# Shaping a nanobody against the nickel chaperone HypA

The target is the hydrogenase maturation nickel metallochaperone HypA from the Parcubacteria group, possibly a single domain of it: MHDLHAADLILKLVLSKANENKLLAVKKIVLELGSVIEHGAAINPDNLAFNIKLLARSTPARNAEIVIKPAAGNSWKLAEIEGD

The starting binder is a nanobody of 125 residues: QVQLVESGGGLVQAGGSLRLACIASGRTSSLSKMAWFRQAPGKEREFVAAIVLRIDSTYYGESVKGRFTISRDNAKNTVYLQMNRLKPEDTAVYFCAAGDGENLGLYNPENYEFWGQGTQVTVSS

This is the structural model for those sequences.
């Protein structure tokens, strides 16, 4: 459940930034993810990536490559988006 | 820096409502999120609600979902917590928090750099 909330947050931020930068399609999403616990459970990177792809299917990010890099501590961030 | 000032706390009967406000001042344009936490005597600080400012997405702790609503007034740099159907278990000091970093975490107090002084909410039976 926690992975779906995190994926929803990330996708909304991606789409907001894409719109702000006038990107018609998002080709790459780069995340940094530490040992993050949400709702009492750690965020699994593979589940996060899967859920982002699932939610993105009807959006300009539907074909985006998702890259998750490790980070220190209890933190995570949207590091980069790329598109055209 | 950012200063946060809470208001709206007080004594209310069970079943009643209160509305808290948190006014942000200073370098507020860099804020990415704002949240409410609460702490009852003898307990650890508990996540209540958060709002991600860029997208106006709202998130709630399980114990308050359906009863509390976080919202904001963009023109006033103010975030509100509407608390309905209050229970004695909601008695706590409520803190406003804000983060300006790129960290997307919402539920951990360590994800927020700025904190208000807190406002007491007491719900009598």
């Amino acid at each position: 459940m926690h992975d779906l909330h995190a994926a929803d947050l990330i996708l909304k931020l991606v789409l907001s930034k894409a719109n702000e930068n006038k990107l018609l399609a998002v080709k790459k999403i780069v995340l940094e993810l530490g040992s993050v616990i949400e709702h009492g459970a750690a965020i699994n990177p593979d589940n996060l990536a899967f859920n982002i792809k699932l939610l993105a299917r009807s959006t300009p990010a539907r074909n985006a490559e998702i890259v998750i890099k490790p980070a220190a501590g209890n933190s995570w961030k949207l590091a980069e988006i790329e598109g055209d | 820096q950012v200063q946060l000032v809470e208001s709206g706390g007080g004594l209310v009967q069970a079943g009643g409502s209160l509305r808290l406000a948190c006014i942000a001042s200073g370098r507020t344009s860099s804020l990415s999120k704002m949240a409410w936490f609460r702490q009852a005597p003898g307990k650890e600080r508990e996540f209540v609600a958060a709002i991600v400012l860029r997208i106006d997405s709202t998130y709630y702790g399980e114990s308050v979902k359906g009863r509390f609503t976080i919202s904001r007034d963009n023109a006033k740099n103010t975030v509100y917590l509407q608390m309905n159907r209050l229970k004695p278990e909601d008695t706590a000091v409520y803190f406003c928090a804000a983060g300006d970093g790129e960290n997307l975490g919402l539920y951990n107090p360590e994800n927020y750099e700025f904190w208000g002084q807190g406002t007491q909410v007491t719900v009598s039976s």

The site combines a target helix, bearing Leu9, Lys12, Leu13, Ser16 and Glu20, with a strand around Trp76 and a loop holding Glu38 and His39. The binder's CDR2 loop lies along the helix, while CDR3 meets the strand, the target loop and Leu13. Numbering is sequential along each chain, not by an antibody scheme.

All structures and binding effects here are computed, and none has been tested by experiment. Each candidate is compared with its parent, the best design so far.

## 1. Asn103Arg

In CDR3, Asn103 rests against the target's Ser75 and hydrogen-bonds to the backbone of Trp76. With arginine there, computed binding goes down sharply. The model finds no reliable placement for the binder, so new contacts cannot be read. Losing the asparagine's hydrogen bond may matter in this version of the loop.

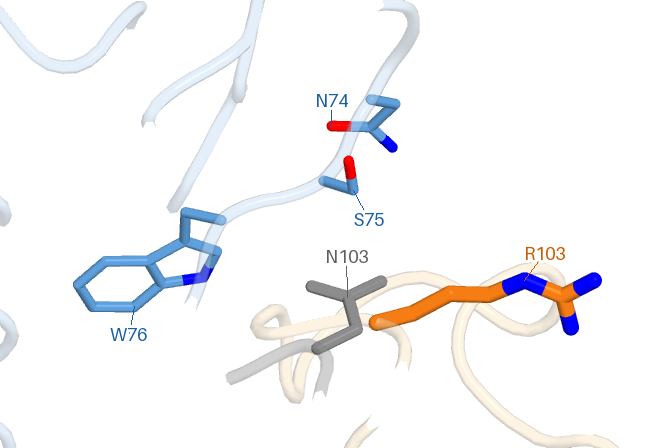
Asn103Arg, laid onto the parent's pose near Ser75 and Trp76, with the old side chain gray, the new one orange and target residues blue. In every panel, a dashed line is a polar contact in that particular model; the text follows the consensus of the predictions, so the two can differ.

## 2. Gly105His

Gly105, also in CDR3, only brushes the target's Glu38 and Trp76. Histidine is predicted to be very harmful, and the pose becomes uncertain. A ring may be too bulky where the parent has no side chain at all.

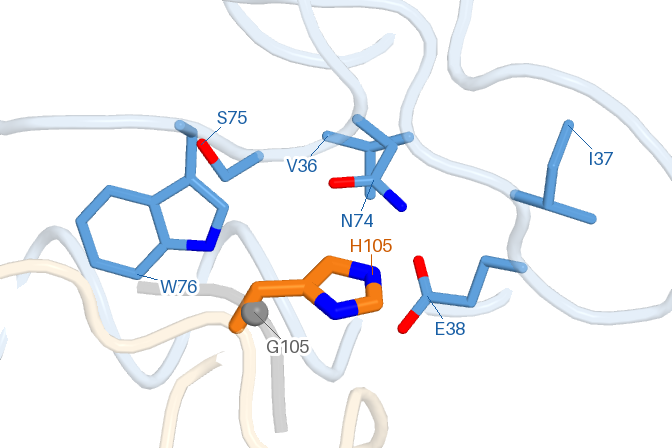
Gly105His near the target's Val36, Glu38 and Trp76.

## 3. Asn103Leu

Leucine replaces the asparagine that touches the target's Ser75 and bonds to the Trp76 backbone. This candidate comes out far behind in the prediction, with no dependable pose. Leucine is similar in size, but its side chain cannot hydrogen-bond, which plausibly suits this polar spot poorly.

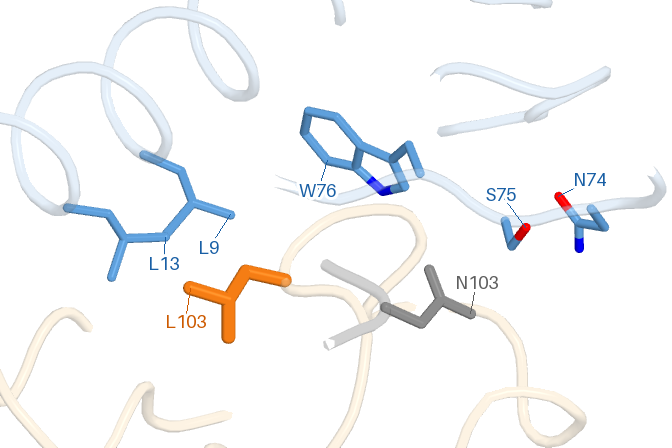
Asn103Leu, laid onto the parent's pose beside the target's Ser75 and Trp76.

## 4. Arg54Ser and Leu104Ser

Arg54 in CDR2 touches the target's Leu13, hydrogen-bonds to Ser16 and forms a salt bridge with Glu20, though it lies near the like-charged Lys17. Leu104 in CDR3 contacts Leu13, Trp76 and Lys77, and pairs backbone to backbone with Trp76.

The double mutant is predicted to bind far worse, and its placement is unresolved. The serines remove both a charge and a hydrophobic side chain, so neither mutation can be blamed alone.

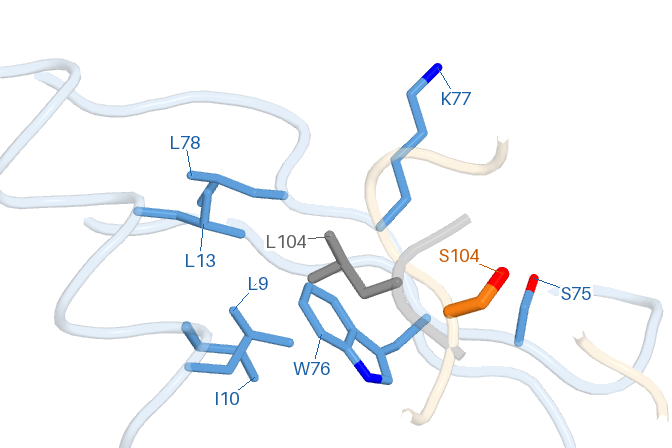
Leu104Ser, one of the two mutations, near the target's Leu13, Trp76 and Lys77.

## 5. Tyr107His

Tyr107 in CDR3 lies against the target's Glu38 and His39 and hydrogen-bonds to the latter. Histidine is predicted to weaken binding greatly, leaving no trustworthy pose. Its smaller ring probably cannot match the reach of the tyrosine and its hydroxyl.

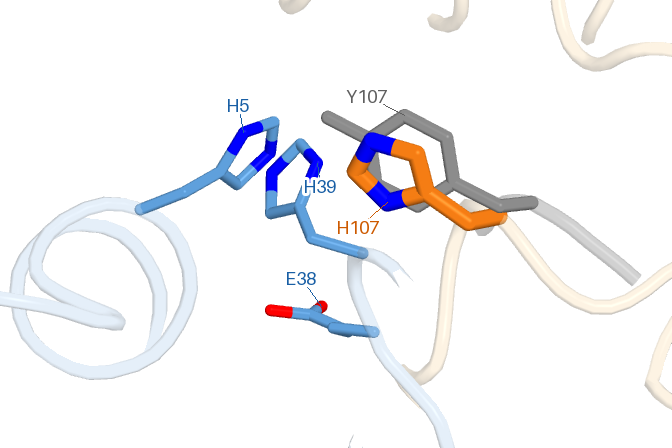
Tyr107His beside the target's His5, Glu38 and His39.

## 6. Leu104Phe

Leu104 sits against the target's Leu13, Trp76 and Lys77, with a backbone hydrogen bond to Trp76. With phenylalanine, computed binding goes up, and this candidate becomes the parent.

The ring keeps Leu13, Trp76 and the backbone bond, gives up Lys77 and reaches Leu9. It likely fills the hydrophobic patch between helix and strand more completely. Elsewhere, the binder's Tyr59 gains a hydrogen bond to Asp8, and its Asn111 gains one to the Asn74 backbone. The binder's Arg54 loses its packing against Leu13 and Ser16, and its Glu102 loses a salt bridge with Lys77.

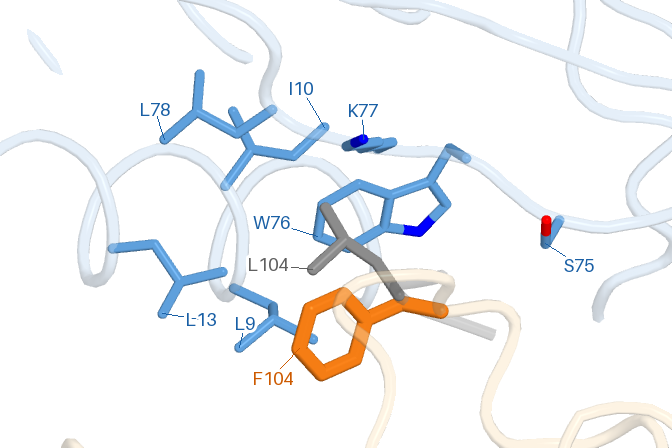
Leu104Phe among the target's Leu9, Leu13 and Trp76.

## 7. Asn103Trp

In the new parent, Asn103 only grazes the target's Ser75, Trp76 and Lys77. Tryptophan comes out far behind in the prediction, and the complex cannot be modeled with confidence. Light contact need not mean spare room, and the rigid indole may be hard to fit beside the strand.

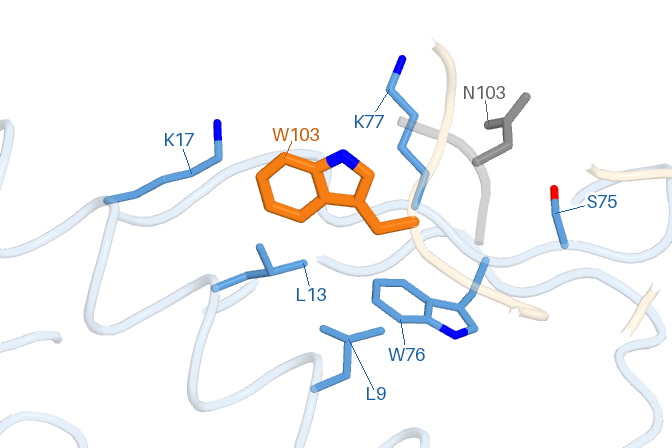
Asn103Trp, laid onto the parent's pose near the target's Ser75, Trp76 and Lys77.

## 8. Arg54Lys

Arg54 still hydrogen-bonds to the target's Ser16 and pairs with Glu20, close to the positive Lys17. Lysine is predicted to be helpful and is carried forward.

Lys54 keeps the Glu20 salt bridge, drops the Ser16 bond and no longer sits close to Lys17. Relief from that repulsion may outweigh the lost hydrogen bond.

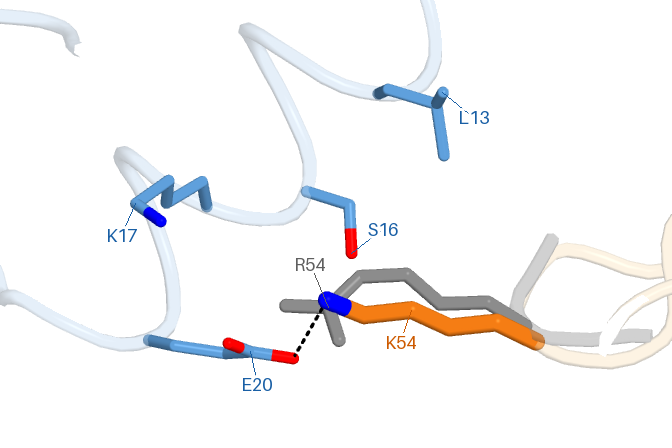
Arg54Lys beside the target's Ser16, Lys17 and Glu20.

## 9. Val52His and Lys54Arg

In CDR2, Val52 touches the target's Leu9, and Lys54 pairs with Glu20. Changing both is predicted to weaken binding severely, and no convincing pose emerges. Earlier parents accommodated Arg54, so a polar ring against Leu9 is the likelier cause, although this candidate does not separate the two.

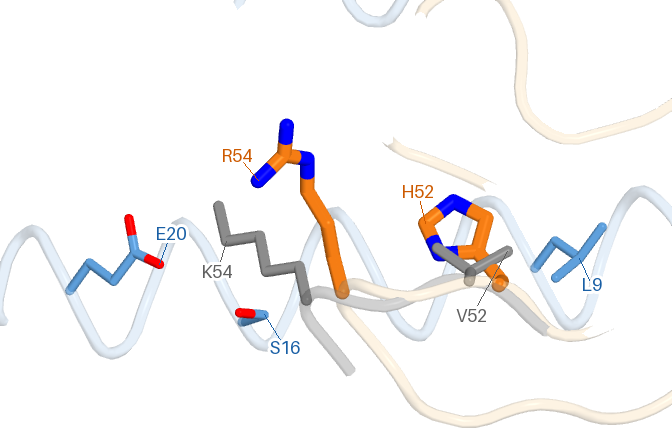
Val52His and Lys54Arg with the target's Leu9, Ser16 and Glu20.

## 10. Gly105Ala

Gly105 now makes only faint contact with the target's Val36 and Trp76. Alanine adds just a methyl group, and the candidate is predicted to bind far worse.

Ala105 nestles against Val36 and Ser75, and its backbone hydrogen-bonds to Ser75. The binder's Phe104 gains backbone bonds to Ser75 and Trp76, while its Asn111 loses the bond to Asn74. These contacts do not explain so large a drop: a busier interface is not necessarily a better one.

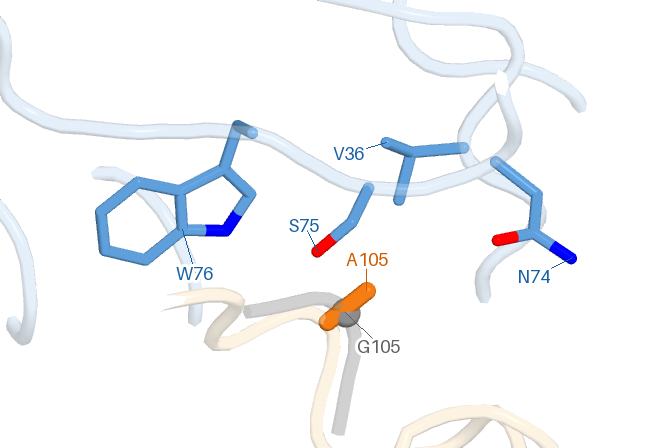
Gly105Ala near the target's Val36, Ser75 and Trp76.

## 11. Asn103Trp

Tryptophan is tried again, now with Lys54 present, in place of an asparagine that skims the target's Ser75, Trp76 and Lys77. Computed binding falls steeply, and the pose is again unreliable. The change in CDR2 apparently does nothing to make room in CDR3.

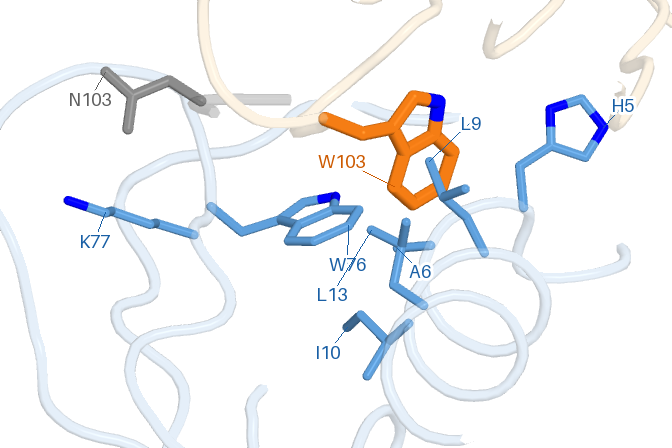
Asn103Trp, laid onto the parent's pose with the target's Leu9, Leu13, Trp76 and Lys77.

## 12. Ile55Val

Ile55 in CDR2 leans on the target's Lys12 and Leu13. Valine, one carbon smaller, comes out ahead in the prediction, giving a new parent.

Val55 touches the same residues. The binder's Ser57 trades its hydrogen bond to Lys12 for a packing contact, and its Leu106 loses touch with Leu9. The loop may settle more comfortably on the helix, but the contacts offer no clear explanation.

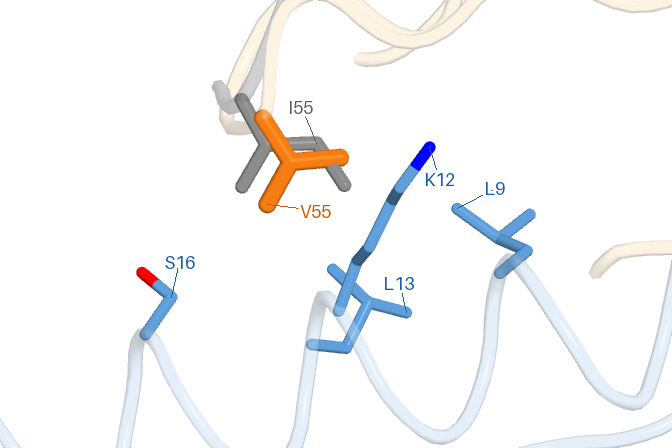
Ile55Val against the target's Lys12 and Leu13.

## 13. Asn103Trp

With Val55 in place, Asn103 rests against the target's Ser75. Tryptophan is once more predicted to be very harmful, with no credible pose. The same result in three parents suggests that the indole itself fits poorly here.

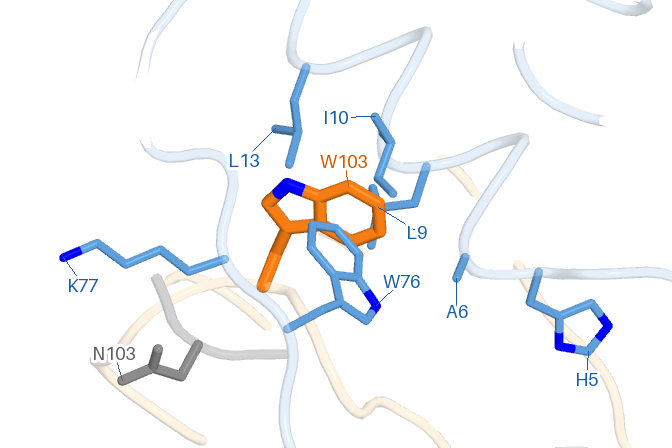
Asn103Trp, laid onto the parent's pose near the target's Leu13, Trp76 and Lys77.

## 14. Phe104His

Phe104 contacts the target's Leu9, Leu13 and Trp76 and bonds to the Trp76 backbone. Histidine is predicted to weaken binding.

His104 retains both the packing and the backbone bond with Trp76, but loses the leucines. An aromatic ring alone seems insufficient, as this patch appears to favor a nonpolar side chain that reaches the helix.

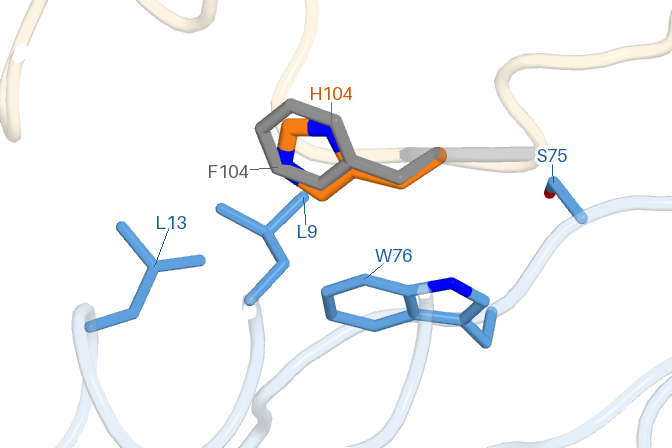
Phe104His among the target's Leu9, Leu13 and Trp76.

## 15. Asn103Arg and Gly105Ser

Asn103 touches the target's Ser75, while Gly105 lightly meets Val36, Asn74 and Trp76. Together the mutations are predicted to strengthen binding, and both are kept.

Arg103 forms a salt bridge with Glu32, hydrogen-bonds to the side chain and backbone of Ser75, and lies along Lys77. Ser105 sits against Ser75 and bonds to the Asn74 backbone. The binder's Tyr107 gains a hydrogen bond to His5, while its Asn108 and Asn111 lose theirs to Asn74.

Arg103 alone fared very badly in the starting design. Serine may hold the loop so that arginine can reach Glu32, but the parent has also changed at positions 54, 55 and 104, and serine is never tested alone. The credit therefore belongs to the pair in this setting.

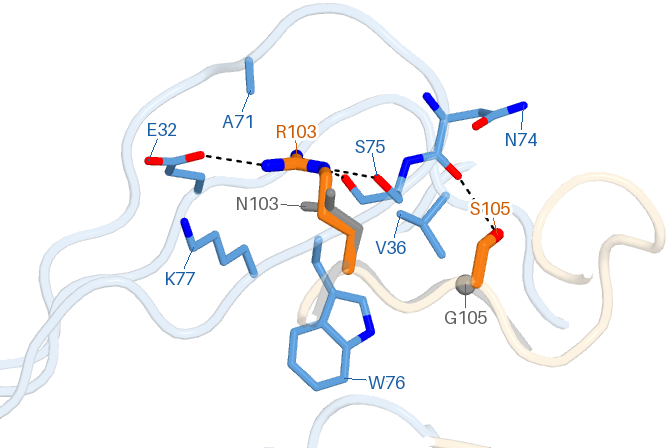
Asn103Arg and Gly105Ser with the target's Glu32, Asn74, Ser75 and Lys77.

## 16. Lys54Arg

Lys54 forms a salt bridge with the target's Glu20. Restoring arginine is predicted to be harmless, with essentially no change, so the parent keeps lysine.

Arg54 makes the same salt bridge and this time is not close to Lys17. That fits the idea that lysine's earlier advantage came from where the charge sat.

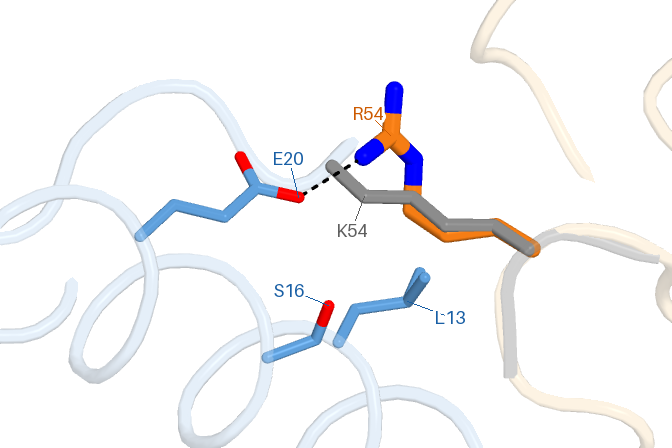
Lys54Arg near the target's Leu13, Ser16 and Glu20.

## 17. Val52Met

Val52 rests on the target's Leu9. With methionine, computed binding goes down. Met52 still touches Leu9 and finds no new partner, so its extra length and flexibility may be a cost with no return.

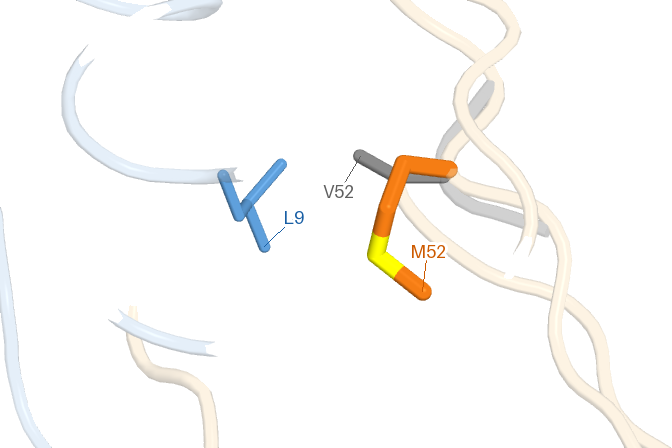
Val52Met beside the target's Leu9.

## The resulting design

Candidate 15 is the best overall, carrying Arg54Lys, Ile55Val, Asn103Arg, Leu104Phe and Gly105Ser. It is predicted to bind far better than the starting nanobody, and its interface is modeled with confidence.

Its sequence is: QVQLVESGGGLVQAGGSLRLACIASGRTSSLSKMAWFRQAPGKEREFVAAIVLKVDSTYYGESVKGRFTISRDNAKNTVYLQMNRLKPEDTAVYFCAAGDGERFSLYNPENYEFWGQGTQVTVSS

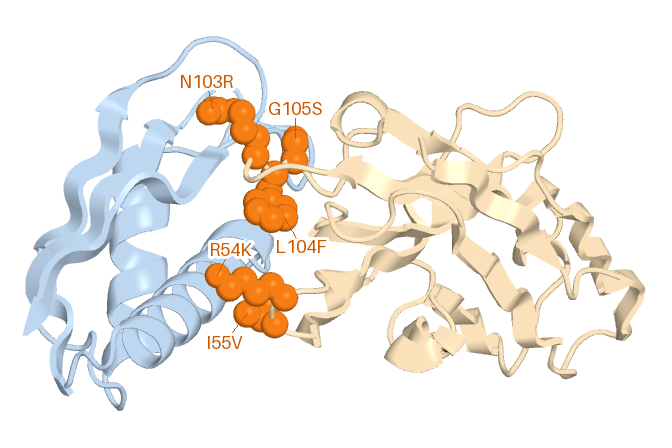
The final complex, with the target pale blue, the binder pale orange and the side chains that differ from the start as orange spheres.

## What this target wants from a binder

At the center, the predictions favor a large nonpolar ring at binder position 104, spanning the target's Leu9, Leu13 and Trp76 while its backbone pairs with Trp76. Along the helix they favor compact hydrophobic residues, with valine at 52 against Leu9 and at 55 against Lys12 and Leu13.

Around this core, they favor polar partners. Position 54 suits a positive charge that reaches Glu20 and stays clear of Lys17. Arg103 and Ser105 are favored as a pair, engaging Glu32, Asn74 and Ser75. Tyrosine is preferred at 107, where it meets His5 and Glu38. The modeled interface also uses the binder's Tyr59 against Asp8 and Leu9, Glu110 against Asn74 and framework Lys65 against Asp3, though none of these is varied.

The predictions argue against leucine or tryptophan at 103, histidine or alanine at 105, histidine at 104 or 107, and methionine or probably histidine at 52. They also favor judging CDR3 mutations in context, since arginine at 103 appears in both a large predicted loss and a predicted gain.